# Tuning a minibinder against a Sphingomonas toxin

The site on this Sphingomonas toxin posed a mixed chemical problem. Its helices exposed greasy side chains among acidic and basic ones, with a strand running alongside. A binder had to cover the nonpolar surface without stranding charges or backbone groups that had been content in water.

Target sequence: MRQLTILPDARDDLRAIEHYSIQEFGVAVADEYMNRIERALDRLLDYPESGPLYPGIRPPVRYLSVGSHHLFYDFDGQRITVARILHQATVPDDWL

Starting binder, 88 residues: MSLEERVEEAREEYEELIEAYEEAEEELAERAEDSKEAADLHKVFGNIRKKAEKKLEMLNKPDNIEKLELALNFYEFPFDPFDELMNA

Modelled complex:
Amino acid sequence: MRQLTILPDARDDLRAIEHYSIQEFGVAVADEYMNRIERALDRLLDYPESGPLYPGIRPPVRYLSVGSHHLFYDFDGQRITVARILHQATVPDDWL
Amino acid sequence: MSLEERVEEAREEYEELIEAYEEAEEELAERAEDSKEAADLHKVFGNIRKKAEKKLEMLNKPDNIEKLELALNFYEFPFDPFDELMNA
């Protein structure tokens, strides 16, 4: 059985994405976008190693692209840990 | 916090969320005859509420523990419907 943890920073990222999406595109678009992210996490539970490693980040981290965002996560064989969800134009720091 | 405690907390929050959406939908239904924005938002809120009800049902009768973990991590992401009513 695989487990899922969304770290506090990633939860803050989700809240910011939701708020921005509502402000810019309205409730219907925002709701669908949050559903896309949730569906991506659902697929990740089935295929936890599907995301490639993101070059240049320490410690090494995998990512998925969902809409305009990269979802940064790690998988230790049992637990998926989501560290950040950043806009694809954002260059992550050397350390997440 | 134990898994049982996490599930109970999420259940209570989903129940509160569903009630909030039901109230917001009633307000929107009254406005929908005279406002296209209210009619559109009424449909959107109804869809969000139905998804929340589905997740609550999964918390009550979990048949896949991995999906339970997802529901436990996403229960707070439909937004507060009354904040959106005030902005509409």

All structures and outcomes here were computed, and none was tested at the bench. Each step was compared with the reference, meaning the best design up to that point.

## Step 1: Leu41Ala

Binder Leu41, in helix 2, grazed target Val27. With alanine there, the binder's hold was predicted to loosen. No reliable binding geometry emerged, perhaps because a methyl group was too small to support this edge of the interface.

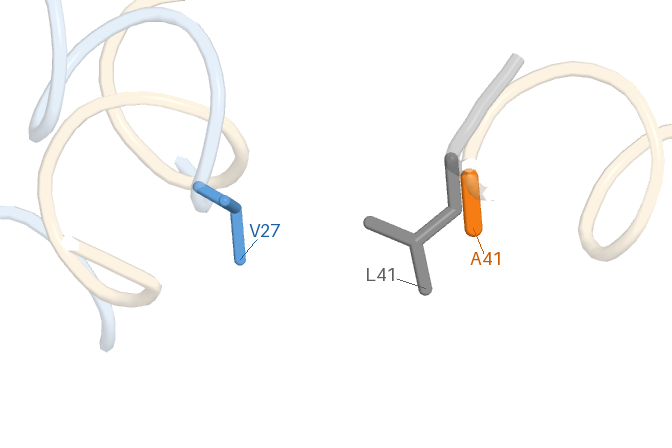
Leu41Ala near target Val27, overlaid on the reference pose, with the old side chain gray, the new one orange and target residues blue. The close-ups each come from a single predicted structure, whose polar contacts are dashed; some don't hold up in repeat predictions, and the text doesn't count them.

## Step 2: Tyr21Phe

Binder Tyr21, in helix 1, had no consistent contact with the target. Modeling suggested that the binder lost affinity upon Tyr21Phe. Its placement became uncertain, which the contacts did not explain.

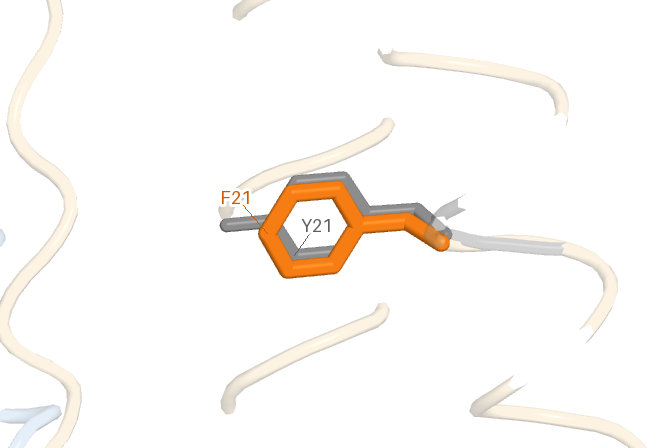
Tyr21Phe overlaid on the reference pose, with no target residue near enough to draw.

## Step 3: Glu84Asp

Binder Glu84, in helix 4, rested against target Val27. Glu84Asp was predicted to disfavor complex formation, and the complex was left poorly defined. Aspartate kept the charge but lacked a methylene, so it may have fallen short of the valine or suited the helix less.

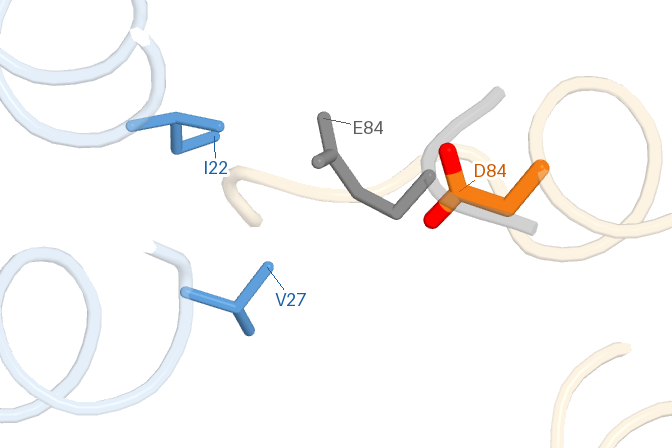
Glu84Asp overlaid on the reference pose, beside target Ile22 and Val27.

## Step 4: Leu72Ile

Binder Leu72, in helix 3, made no lasting target contact. Provided isoleucine was present, the predicted hold tightened, and this variant became the reference. Ile72 did not engage the target either, but binder Glu69 now leaned on target Gln3. The branched side chain may have adjusted how helix 3 sat, an indirect effect at most.

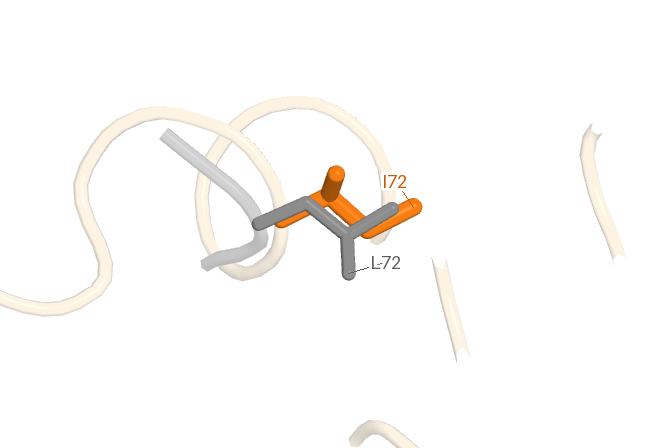
Leu72Ile, with no target residue close enough to show.

## Step 5: Glu69Asp and Phe77Trp

Besides touching target Gln3, binder Glu69 hydrogen-bonded to the backbone of target Leu4. Binder Phe77, in a loop, lay against target Arg11 and Leu14. Modeling suggested a large loss of affinity for the pair, with no dependable pose. Shortened reach at 69 or crowding at 77 could have been responsible.

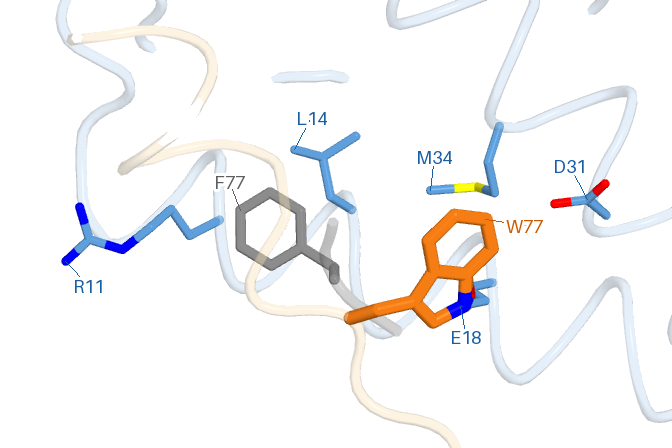
Phe77Trp with target Arg11, Leu14, Glu18, Asp31 and Met34.

## Step 6: Lys67Tyr

Binder Lys67, in helix 3, formed a salt bridge with target Asp42. Lys67Tyr strongly disfavored the computed complex, and the binder found no clear position. A neutral ring presumably could not replace a flexible cation beside that carboxylate.

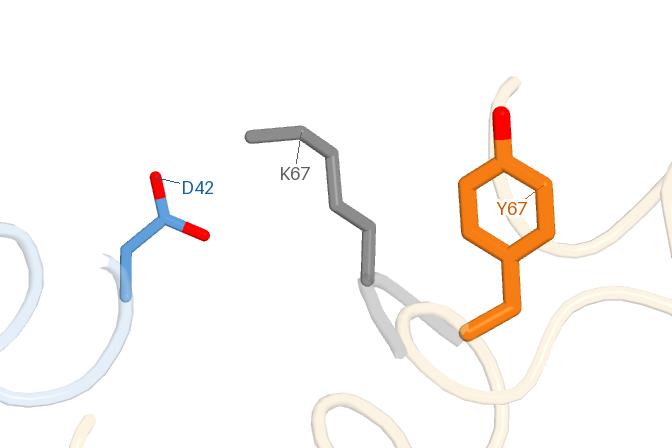
Lys67Tyr overlaid on the reference pose, near target Asp42.

## Step 7: Lys51His and Phe74Leu

Binder Lys51, in helix 2, paired with target Asp31 and hydrogen-bonded to target Asn35. Binder Phe74, in helix 3, nestled among target Leu14, Ile37, Glu38 and Leu41. With both substitutions, the hold was expected to loosen sharply. The docking was unresolved. Histidine is shorter and mostly neutral, and leucine fills less space than phenylalanine, so either could have contributed.

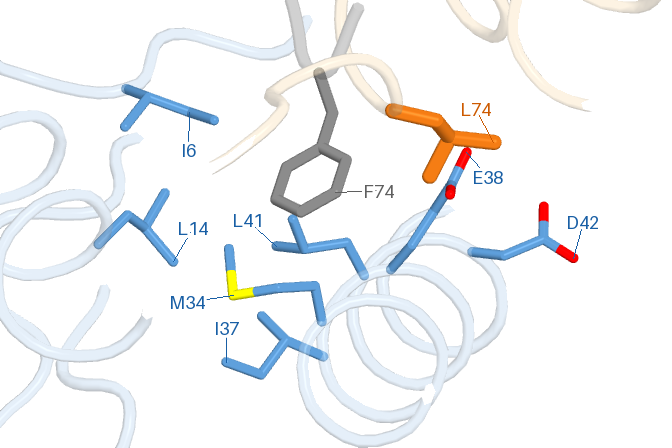
Phe74Leu overlaid on the reference pose, among target residues including Leu14, Ile37, Glu38 and Leu41.

## Step 8: Glu69Ala

Binder Glu69 linked helix 3 to the target strand at Gln3 and Leu4. Modeling suggested that affinity fell steeply upon Glu69Ala, and no trustworthy arrangement remained. Alanine's side chain could neither reach the strand nor accept a hydrogen bond.

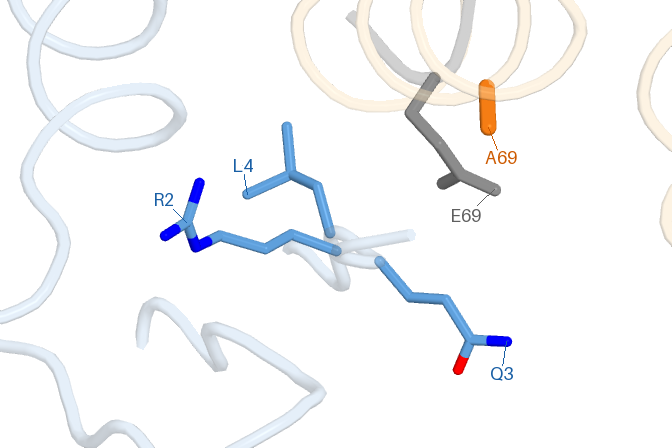
Glu69Ala overlaid on the reference pose, facing target Arg2, Gln3 and Leu4.

## Step 9: Glu69Met

The same binder glutamate, with its hydrogen bond to the target Leu4 backbone, was changed to methionine. The prediction weighed heavily against complex formation, again without a settled pose. Methionine offered similar length but no carboxylate, suggesting that reach alone was insufficient.

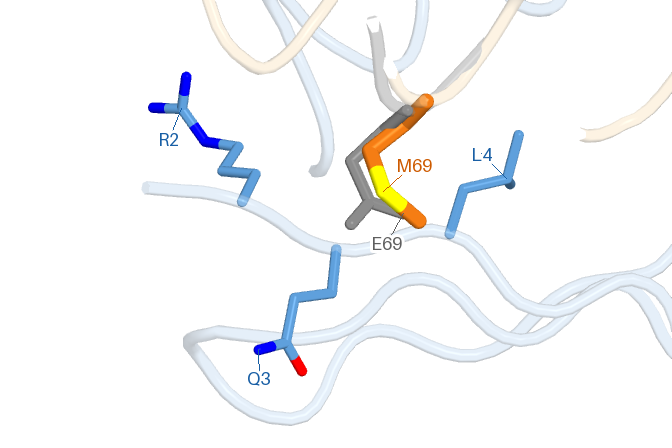
Glu69Met overlaid on the reference pose, facing target Arg2, Gln3 and Leu4.

## Step 10: Glu69Asp

Here aspartate alone replaced binder Glu69 opposite target Gln3 and Leu4. The predicted hold loosened, though less than with alanine or methionine, and the pose was still uncertain. This position apparently needed both the carboxylate and the length to deliver it. The heavier loss in step 5 hinted that Phe77Trp had added a cost of its own.

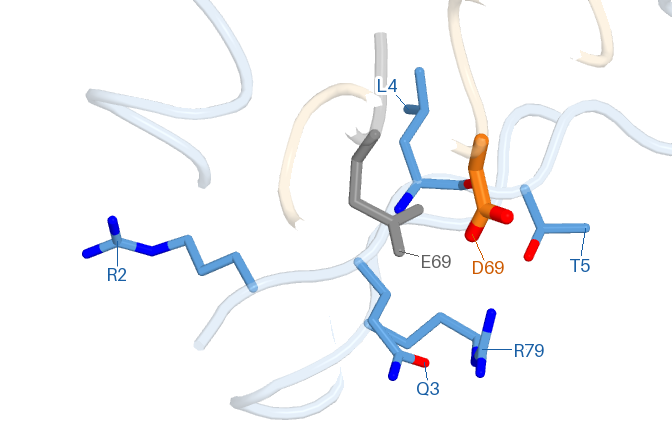
Glu69Asp with target Arg2, Gln3, Leu4, Thr5 and Arg79.

## Step 11: Phe79Ser

Binder Phe79, in helix 4, covered target Glu18, Ile22 and Val27. Modeling suggested that the binder lost much of its affinity upon Phe79Ser. It could not be placed reliably, probably because a small polar side chain left that largely nonpolar patch uncovered.

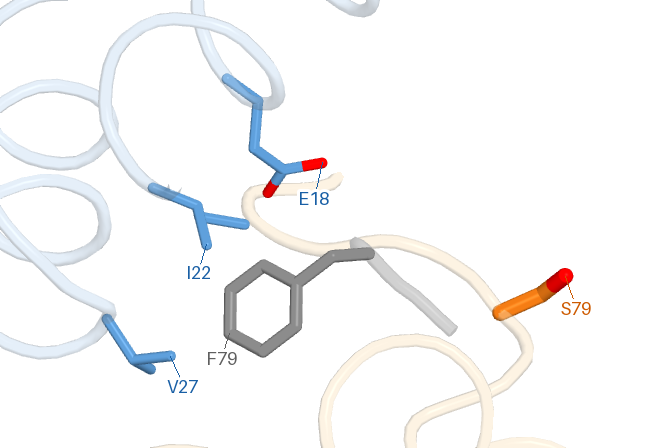
Phe79Ser overlaid on the reference pose, by target Glu18, Ile22 and Val27.

## Step 12: Asn73Thr and Phe74Lys

Binder Asn73, in helix 3, touched target Leu4, hydrogen-bonded to its backbone and made a backbone hydrogen bond with target Arg11. Binder Phe74 occupied the pocket around target Leu14, Ile37 and Leu41. Together, the substitutions were predicted to strongly disfavor the complex, and no convincing pose appeared. Burying a charge and losing the amide were both plausible causes.

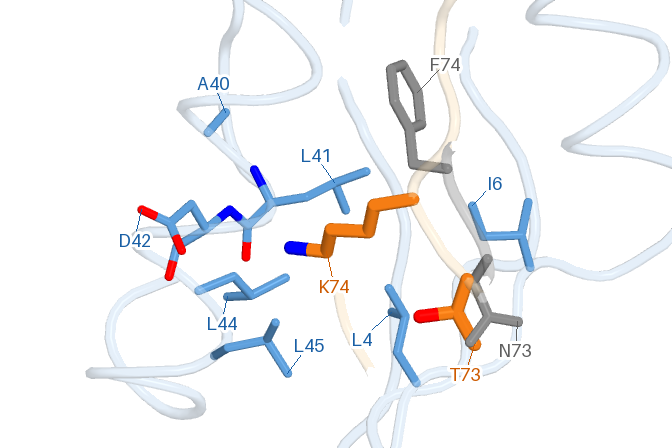
Asn73Thr and Phe74Lys overlaid on the reference pose, near target residues including Leu4, Ile6, Leu41 and Leu45.

## Step 13: Phe79His

Histidine next replaced binder Phe79 over target Glu18, Ile22 and Val27. With it present, the modeled hold loosened. His79 kept only Ile22. Binder Phe74 picked up target Met34, but binder Leu41 and Val44 left target Val27, and binder Glu69 slipped off target Gln3. Histidine did less harm than serine, suggesting that a ring helped and a larger, nonpolar one helped more.

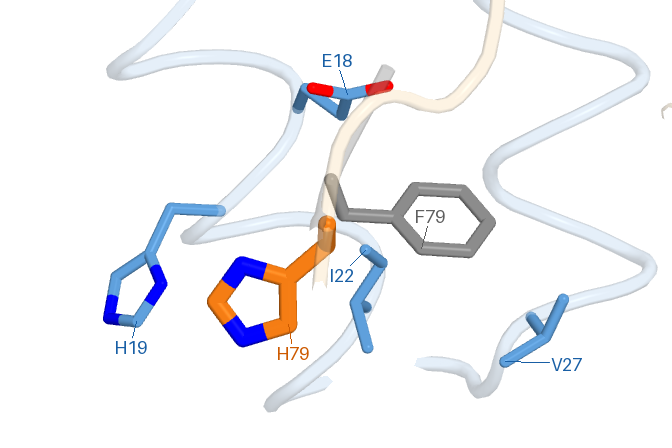
Phe79His with target Glu18, His19, Ile22 and Val27.

## Step 14: Lys51Arg and Leu70Arg

Binder Lys51 engaged target Asp31 and Asn35, while binder Leu70, in helix 3, sat against target Glu38, Leu41 and Asp42. Modeling suggested a severe loss of affinity with the two arginines, and the binding mode was unclear. Despite the nearby acids, a guanidinium at 70 may have fitted poorly over target Leu41, although Lys51Arg could also have mattered.

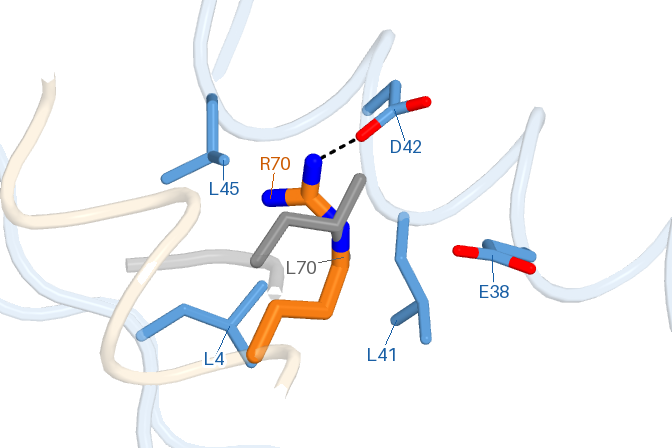
Leu70Arg with target Leu4, Glu38, Leu41, Asp42 and Leu45.

## Step 15: Lys67Ala

Binder Lys67, the partner of target Asp42, was trimmed to alanine. This greatly disfavored the predicted complex and left no firm pose. Since a small neutral residue fared as poorly as bulky tyrosine, the missing charge looked a likelier cause than a clash.

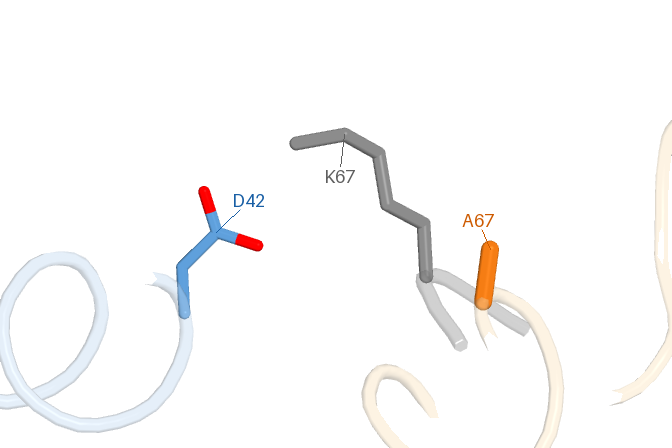
Lys67Ala overlaid on the reference pose, near target Asp42.

## Step 16: Phe74Thr

Binder Phe74, surrounded by target Leu14, Ile37, Glu38 and Leu41, was now changed by itself. With threonine, the hold was expected to loosen drastically, and the binder had no well-defined seat. This isolated a cost at 74, consistent with steps 7 and 12: the pocket seemed to need a large hydrophobic group.

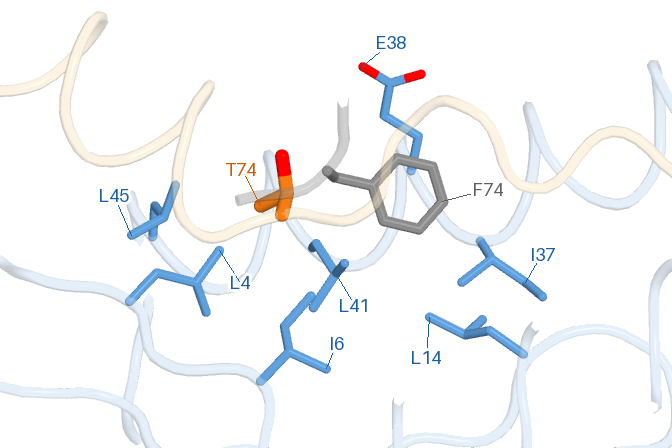
Phe74Thr overlaid on the reference pose, among target residues including Leu14, Ile37, Glu38 and Leu41.

## Step 17: Leu41Val and Pro78Lys

Binder Leu41 rested on target Val27, and binder Pro78, in a loop, just brushed target Glu18. Modeling suggested a large gain in affinity, and both substitutions were carried into the new reference.

Binder Val41 kept the Val27 contact, while binder Lys78 lay along target Glu18 and formed a salt bridge with it. Binder Glu66 gained target Arg2 and Gln3, and binder Lys67 packed against target Asp42. In exchange, binder Lys55 and Leu70 lost their interactions with target Glu38, and binder Glu69 left target Gln3. The new ion pair was an appealing explanation, and valine may have kept bulk that alanine lacked, but neither substitution was tried alone.

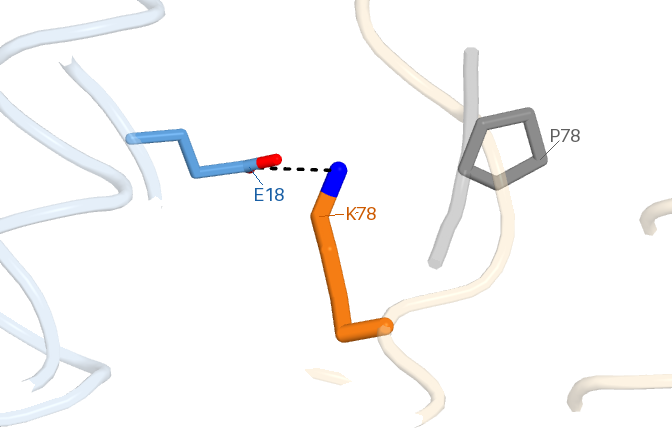
Pro78Lys beside target Glu18, with the old binder overlaid on the new pose.

## Step 18: Lys55His and Glu66Met

Binder Lys55, in helix 2, now only skimmed target Glu38. Binder Glu66, in helix 3, touched target Arg2, Gln3 and Leu45 and hydrogen-bonded to the target Leu4 backbone. The pair was predicted to markedly disfavor complex formation.

His55 made no stable contact, and Met66 kept the packing but lost the hydrogen bond. Binder Leu70 gained target Leu4 and Leu45, while binder Val44 lost target Ala28. The missing bond echoed Glu69Met, though Lys55His may have shared the blame.

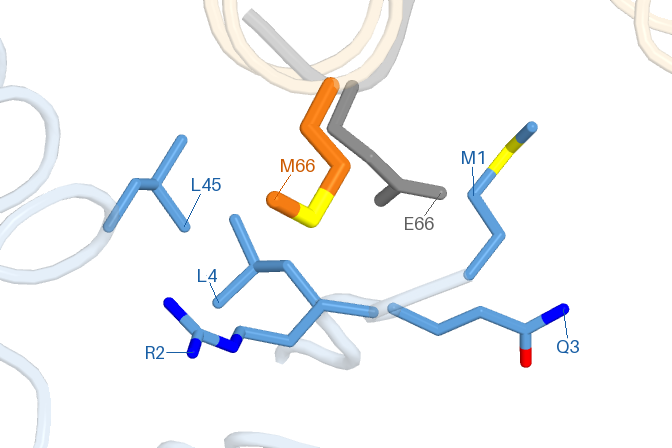
Glu66Met with target Met1, Arg2, Gln3, Leu4 and Leu45.

## Step 19: Lys67Glu

In this reference, binder Lys67 lay across target Asp42 and Leu45 and formed its salt bridge with target Asp46. With glutamate there, the predicted hold loosened greatly, and no credible pose was found. An acid facing these aspartates would be repelled, which fitted the apparent need for a cation.

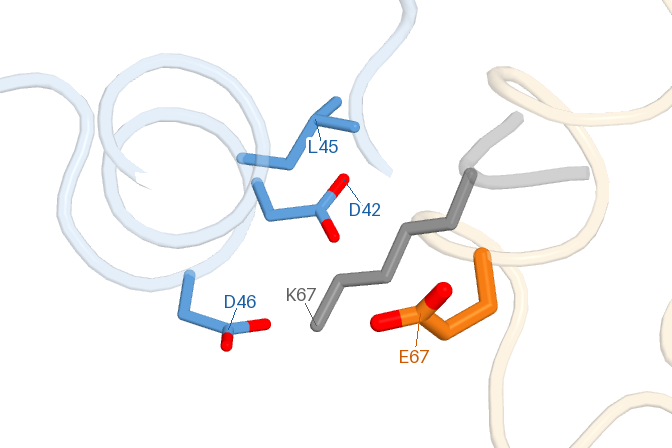
Lys67Glu overlaid on the reference pose, near target Asp42, Leu45 and Asp46.

## The final design

The best design came from step 17 and carried Leu41Val, Leu72Ile and Pro78Lys. Its predicted binding was far better than the starting binder's, and its interface was modeled with confidence.

Final sequence: MSLEERVEEAREEYEELIEAYEEAEEELAERAEDSKEAADVHKVFGNIRKKAEKKLEMLNKPDNIEKLELAINFYEFKFDPFDELMNA

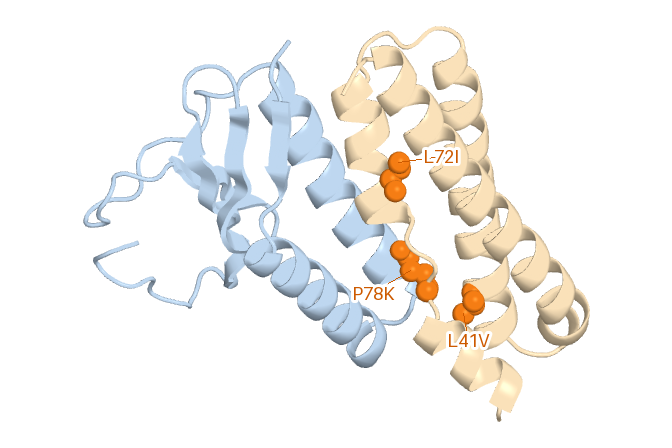
The final complex, with the target pale blue, the binder pale orange and side chains that differ from the start as orange spheres.

## What this target wanted from a binder

The predictions favored a hydrophobic center, with binder Phe74 against target Leu14, Met34, Ile37 and Leu41, and binder Leu70 beside it. At the edge, binder Val41 and Val44 covered target Val27. Phenylalanine was preferred at binder position 79, although that was tested before step 17 and Pro81 was the binder residue on target Ile22 in the final model.

Around this center, the models favored well-placed charges: binder Lys67 by target Asp42 and Asp46, binder Lys78 by target Glu18, and a binder glutamate reaching the target Leu4 backbone, first from position 69 and finally from 66. Binder Lys51 bonded to target Asn35, and binder Asn73 and Glu76 to target Arg11, though none was tested alone.

The predictions argued against small or polar replacements for the phenylalanines at binder positions 74 and 79, a neutral or acidic residue at 67, and shortening the strand-binding glutamate or swapping it for a nonpolar side chain.